Biochemist: The target is a DUF669 domain-containing protein from a Gammaproteobacteria bacterium.

Target sequence: MTMSDYSDLEREIKDAPEPKILPAGSEVKARIILVNSGISDKNDAKWYTPVFDIPSETLAPSFSDFFWDLLDENKIEPKQVQAAKRQYRMFGEAFDIDWSRPLSWEDDLPGKEGWMILGIQKDKSGEYPDKNKVQKYVTGPPNRKPRTDDDIPF

Starting minibinder: RRITMDDVLDAAMDLYDEWADEGDIDEDDISDIASEVMAELGVDDEEMDDFAYNVLWFLFDNQ

The two are predicted to dock like this:
């Protein structure tokens, strides 16, 4: 029988900070940490959910998005196919995904980073906490003027 | 039988269609539809609620 002694950690346990939800409209650089997938029983179309974290915001919970697998476009309603194509374009541009080459969502996407604008998923029932969601994938990160040695004459 | 993410997806699509047949759906309705998906399936799982919301948001925002 092994007893565990947490007495040196008691203060850190009591003082652990709460999760941080970022305001709607926040522009962040997110990272794909994993991708889940499944297959709808209703239409036999495959789907993917990339899961994101925000490396600069260690207290922010992870969040995800939903994608149909476009290889199954003939199993999906035409309006959804067009929406998915736009979604793929914006996601791929943000995360620098090359759709012209073979891709494993589960193996190739984790570790990739991309910019996005966050929204808030509000839970009007009060049963679940508010959560961040992807509002929009973006390709234009904030510009900063770098200081360079090229500006100094010798 | 255990409820899976595929069950949540299918229920979300069906329920979205029912709401759309009865009237226009707006952004504020998405949380209510997700809650109804969870209630209909009899599940209390935050990850499944998130998934339902993301499916419904895709149906709403990308149309």
């Amino acid at each position: 029988m092994t007893m565990s002694d947490y007495s040196d950690l008691e203060r850190e346990i009591k003082d652990a900070p709460e999760p941080k939800i970022l305001p709607a409209g926040s522009e962040v650089k997110a990272r794909i940490i994993l991708v889940n997938s499944g297959i709808s029983d209703k239409n036999d179309a495959k789907w993917y959910t990339p899961v994101f974290d925000i490396p600069s915001e260690t207290l922010a919970p992870s969040f995800s998005d939903f994608f149909w697998d476009l290889l199954d476009e003939n199993k999906i309603e035409p309006k959804q196919v067009q929406a998915a194509k736009r979604q793929y374009r914006m996601f791929g541009e943000a995360f620098d995904i090359d759709w012209s080459r073979p891709l494993s969502w589960e193996d190739d996407l984790p570790g990739k980073e991309g910019w996005m604008i966050l929204g808030i998923q509000k839970d009007k029932s009060g049963e679940y906490p508010d959560k961040n969601k992807v509002q929009k994938y973006v390709t234009g990160p904030p510009n900063r003027k770098p200081r360079t040695d090229d500006d100094i004459p010798f | 039988r255990r409820i899976t993410m595929d069950d949540v997806l299918d229920a979300a699509m069906d329920l979205y269609d029912e709401w759309a047949d009865e009237g226009d759906i707006d952004e504020d309705d998405i949380s209510d539809i997700a809650s109804e998906v969870m209630a209909e399936l009899g599940v209390d799982d935050e990850e499944m609620d998130d998934f339902a919301y993301n499916v419904l948001w895709f149906l709403f925002d990308n149309q």

Structural biologist: Every structure here is modeled, and every verdict on binding is computed from those models, not measured.

Biochemist: What does F58W do in the binder's third helix?

Structural biologist: F58W is predicted to weaken binding. Phe58 nestles among the target's Phe66, Trp68, Gln80, Ala83, Ala84 and Gln87. Tryptophan gains a hydrogen bond to Gln87 but loses Ala83, and binder Leu59 loses target Gln80. The larger ring probably fits this site less well, and the starting design remains the reference.

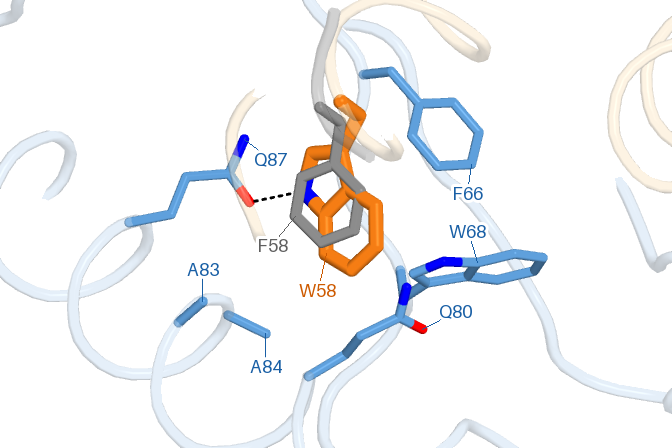
Binder substitution F58W, with the old side chain gray, the new one orange, and target Phe66, Trp68, Gln80, Ala83, Ala84 and Gln87 blue. In every panel, a dashed line is a polar contact in that particular model; a bond that most other predictions lack is treated as absent in the text.

Biochemist: And D6Q, in the first helix?

Structural biologist: D6Q is predicted to be tolerated, with no gain, so it isn't kept. Asp6 hydrogen-bonds to the target's Trp47 and the backbone of Ile39. Glutamine rests against both residues without those bonds, suggesting that neither the bonds nor the charge is indispensable.

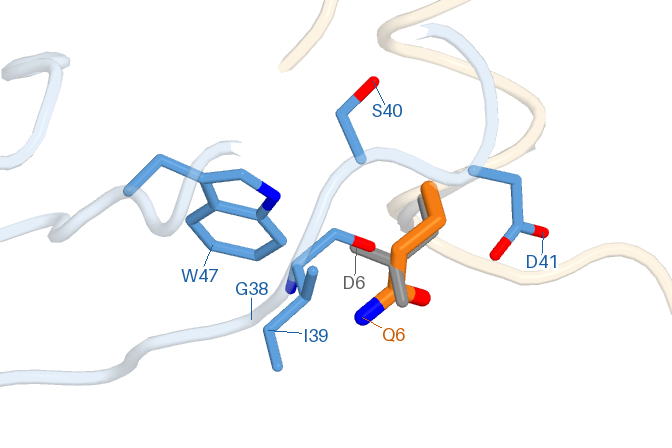
D6Q beside target Ile39 and Trp47.

Biochemist: What about D10N, a turn further along?

Structural biologist: This mutant is expected to bind much like the reference, which stays. Asparagine preserves the hydrogen bond to target Ser40 and removes a negative charge near target Asp41, but loses contact with neighboring Lys42. These effects may cancel.

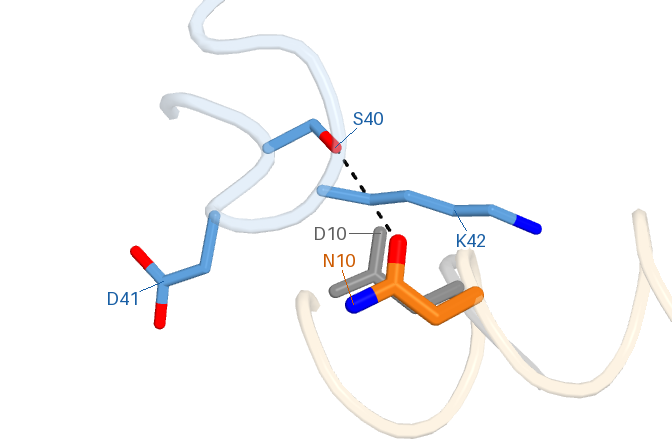
D10N with target Ser40, Asp41 and Lys42.

Biochemist: How does V43S fare, in the loop before the third helix?

Structural biologist: V43S is predicted to impair binding and is dropped. Val43 has no lasting contact with the target, and serine only grazes its Tyr128, so the contacts don't readily explain this. Valine may help support the binder's own fold.

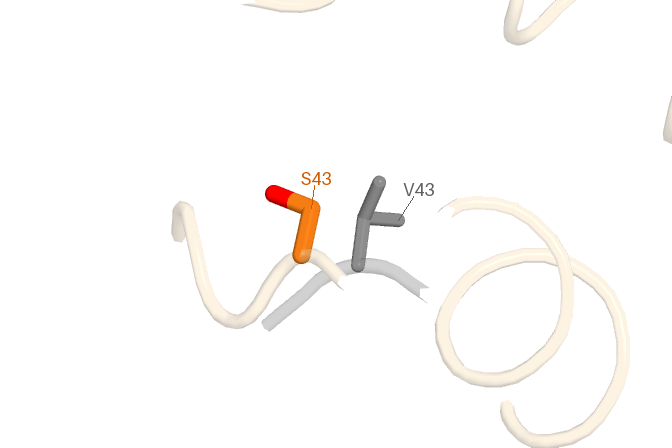
V43S, with no target residue near enough to be drawn.

Biochemist: What happens with S35H in the second helix?

Structural biologist: S35H is predicted to strengthen binding, and this mutant becomes the reference. Ser35 scarcely reaches the target's Asp123 and Ser125, whereas histidine hydrogen-bonds to Asp123 and lies against Tyr128 in the same loop. A longer side chain with a polar ring plausibly bridges a gap that serine cannot. Nearby, binder Asp29 gains a salt bridge to target Lys124, while binder Asp28 loses its backbone hydrogen bond to that lysine.

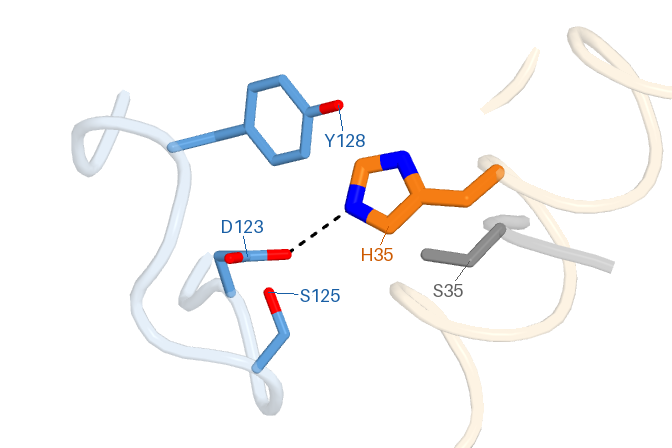
S35H with target Asp123, Ser125 and Tyr128.

Biochemist: With His35 in place, what does D6L do?

Structural biologist: D6L is predicted to be severely damaging, so Asp6 stays. Leucine still touches target Ile39 and Trp47 but cannot hydrogen-bond to them, and contact with target Gly38 disappears. Glutamine also lacks those bonds and is tolerated in the starting design, so the likelier trouble is a nonpolar side chain beside the target's polar backbone.

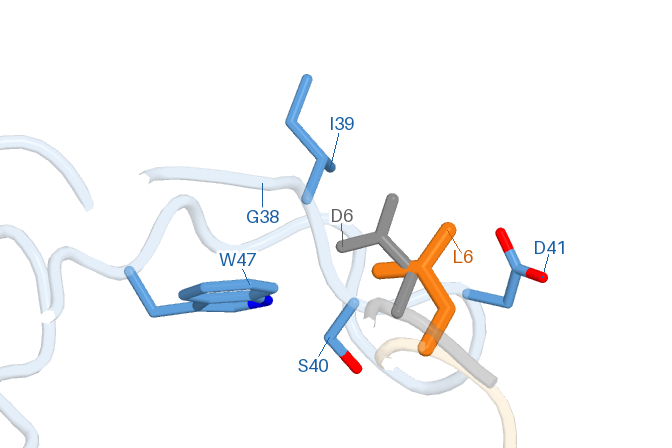
D6L beside target Gly38, Ile39 and Trp47.

Biochemist: And L9Q, on that same helix?

Structural biologist: This mutant is expected to be a much weaker binder and is discarded. Leu9 sits against the target's Ser40 and an aromatic cluster of Trp47, Phe66 and Trp68. Glutamine hydrogen-bonds to Ser40 but loses Trp68. Burying an amide among aromatic rings probably costs more in lost hydration than the new bond repays.

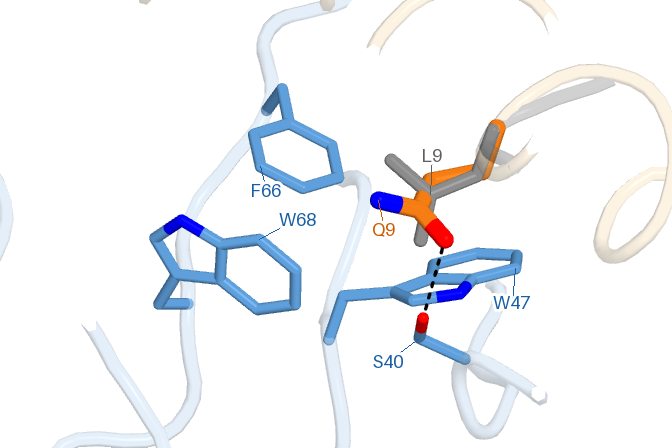
L9Q among target Ser40, Trp47, Phe66 and Trp68.

Biochemist: What comes of D49Y in the third helix?

Structural biologist: D49Y is predicted to stabilize the complex, and it joins S35H in the reference. Asp49 forms a salt bridge with target Lys131. Tyrosine gives that up to lie against target Asp123 and Tyr128, hydrogen-bonding to Asp123. Binder His35 also settles against Asp123 and gains a hydrogen bond to target Ser125. The two rings seem to hold this loop together, which may outweigh the lost charge pair.

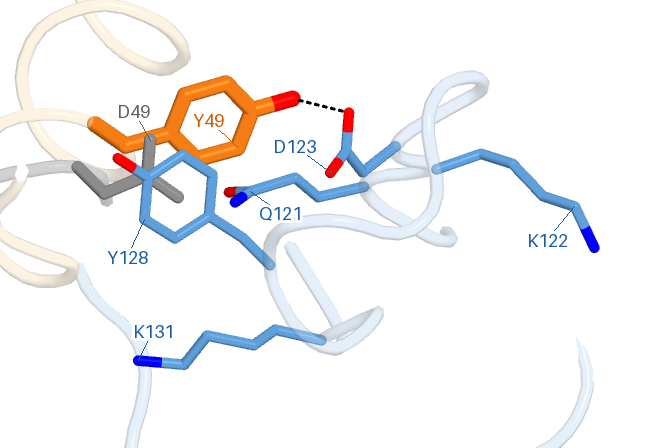
D49Y with target Asp123, Tyr128 and Lys131.

Biochemist: What about D24P, between the first two helices?

Structural biologist: D24P is predicted to leave binding about the same and isn't adopted. Neither residue makes sustained contact with the target, and this binder loop apparently accommodates proline's restricted backbone.

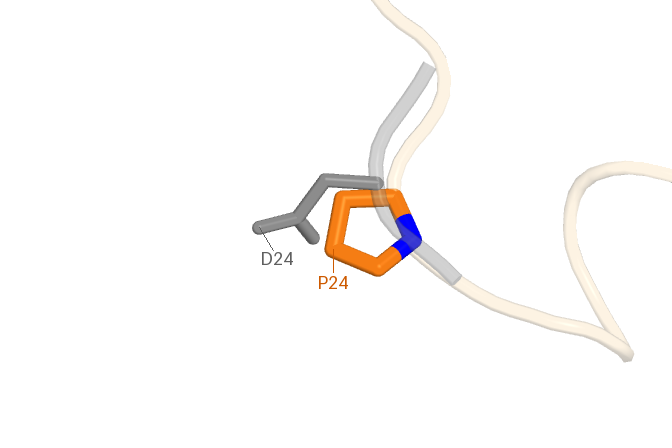
D24P, with no target residue within drawing range.

Biochemist: How does D50N compare, in the third helix?

Structural biologist: It is predicted to be tolerated, leaving the reference as it is. Like aspartate, asparagine hydrogen-bonds to target Gln121 and leans on target Lys131, but the salt bridge to that lysine is gone. The charge therefore seems to add little here.

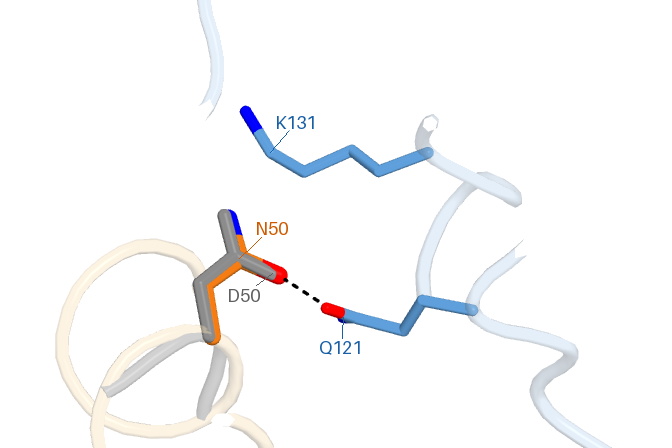
D50N beside target Gln121 and Lys131.

Biochemist: And Y53E, one turn along?

Structural biologist: Predicted binding hardly changes with Y53E, so Tyr53 stays. Both side chains rest against target Gln121, suggesting that this contact needs no aromatic ring. Binder Asn54 loses a hydrogen bond to target Ser64, with no evident net cost.

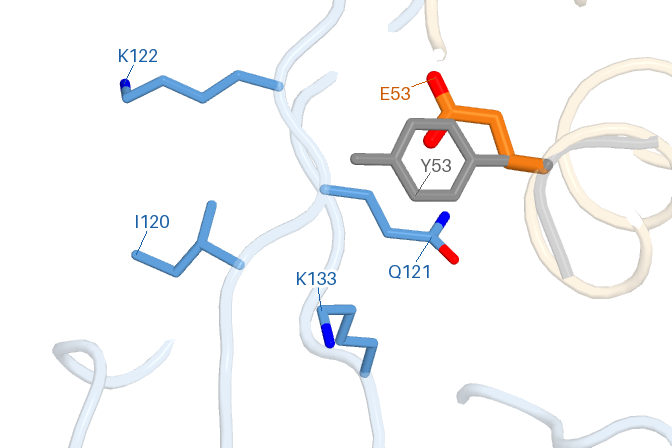
Y53E with target Ile120, Gln121, Lys122 and Lys133.

Biochemist: What does E46D do at the start of that helix?

Structural biologist: E46D is predicted to be neutral and is not carried forward. Glu46 lies against the target's Tyr128 and Pro129, which the shorter aspartate only brushes. Binder Asp44 loses its hydrogen bond to Tyr128 but also escapes the like charge of target Glu127, perhaps an even trade.

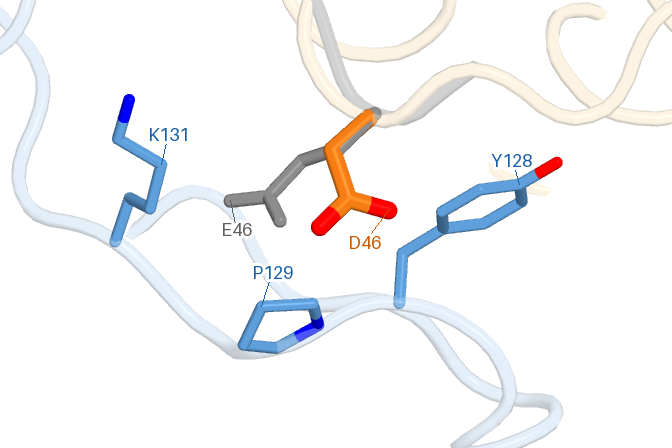
E46D near target Tyr128, Pro129 and Lys131.

Biochemist: How about W57E, further down the helix?

Structural biologist: The mutant is expected to bind about as well as the reference, so Trp57 remains. Tryptophan lies along target Lys133. Glutamate keeps that contact and adds a salt bridge, and binder Glu27 pairs with the same lysine. Charge pairs exposed to water often yield little, and these may merely compensate for the missing ring.

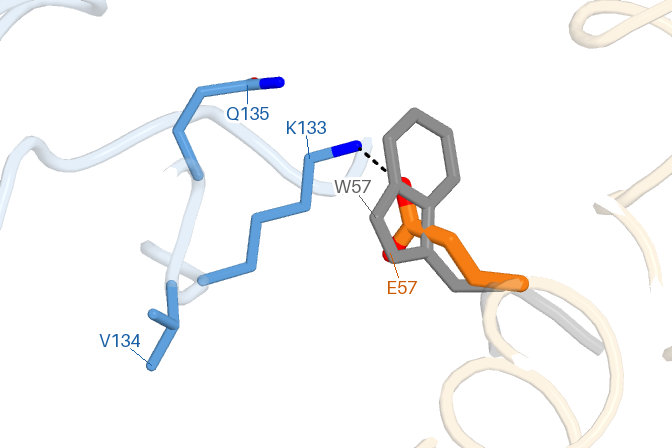
W57E beside target Lys133, Val134 and Gln135.

Biochemist: What is the effect of S31D in the second helix?

Structural biologist: S31D is predicted to be tolerated, without displacing the reference. Aspartate retains serine's hydrogen bond to the backbone of target Lys124 and adds a salt bridge to its side chain. However, it sits near the target's negative Asp123, which loses its hydrogen bond to binder Tyr49. The gains and losses plausibly balance.

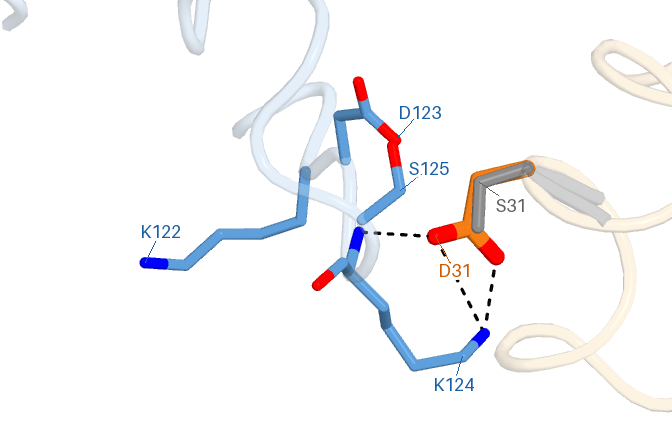
S31D with target Asp123 and Lys124.

Biochemist: Back in the first helix, what does D6T do?

Structural biologist: Binding is predicted to hold steady with D6T, and the reference is unchanged. Threonine keeps the hydrogen bond to the backbone of target Ile39, loses the one to Trp47, and touches the target's Ser40 and Asp41. That fits a preference for polarity over any particular charge.

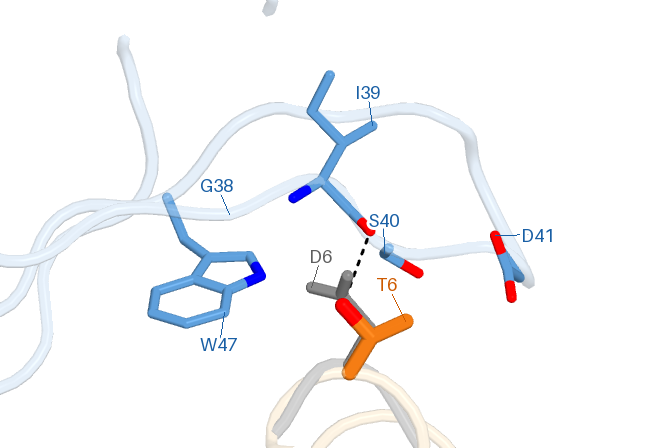
D6T beside target Ile39, Ser40, Asp41 and Trp47.

Biochemist: And the substitution D6M?

Structural biologist: D6M is predicted to destabilize the complex and is rejected. Methionine touches target Ile39 and Asp41 but makes neither of aspartate's hydrogen bonds. With leucine also unfavorable, and glutamine and threonine tolerated, I infer that this position needs a polar side chain.

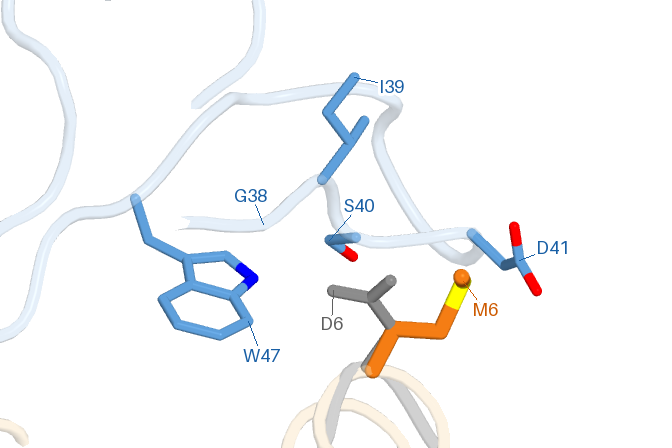
D6M beside target Ile39, Asp41 and Trp47.

Biochemist: Which design comes out best overall?

Structural biologist: The S35H/D49Y mutant, which is expected to be a far stronger binder than the starting design and has a confidently modeled interface.

Its sequence is: RRITMDDVLDAAMDLYDEWADEGDIDEDDISDIAHEVMAELGVDDEEMYDFAYNVLWFLFDNQ

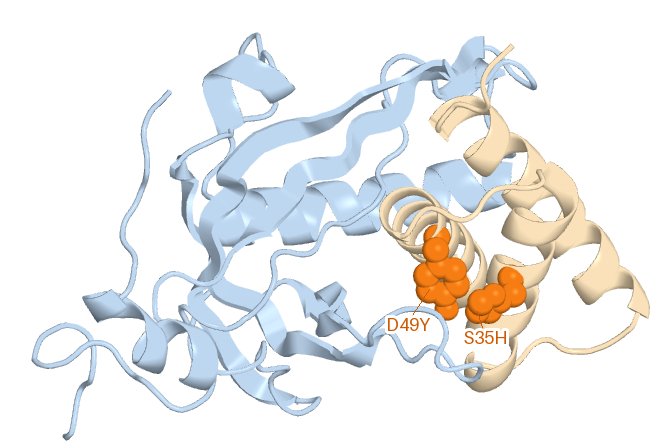
The whole final complex, with the target pale blue, the binder pale orange, and the binder's His35 and Tyr49 side chains as orange spheres.

Biochemist: So what does this target want from a binder?

Structural biologist: The predictions favor hydrophobic side chains over the target's Trp47, Phe66 and Trp68. The binder's Leu9 and Phe58 supply these, joined by Met5, Met13, Phe51 and Val55, whose roles rest on modeled contacts alone. Beside that patch, they favor a polar residue at binder position 6, facing the backbone of target Ile39.

At the target's loop from Asp123 to Tyr128, they favor rings that can also hydrogen-bond, as the binder's His35 and Tyr49 do. Adding salt bridges at binder positions 31 or 57, or removing one at 50, makes little predicted difference.

Within the binder, the predictions argue against leucine or methionine at 6, a polar residue such as glutamine at 9, serine in place of Val43, and the extra bulk of tryptophan at 58.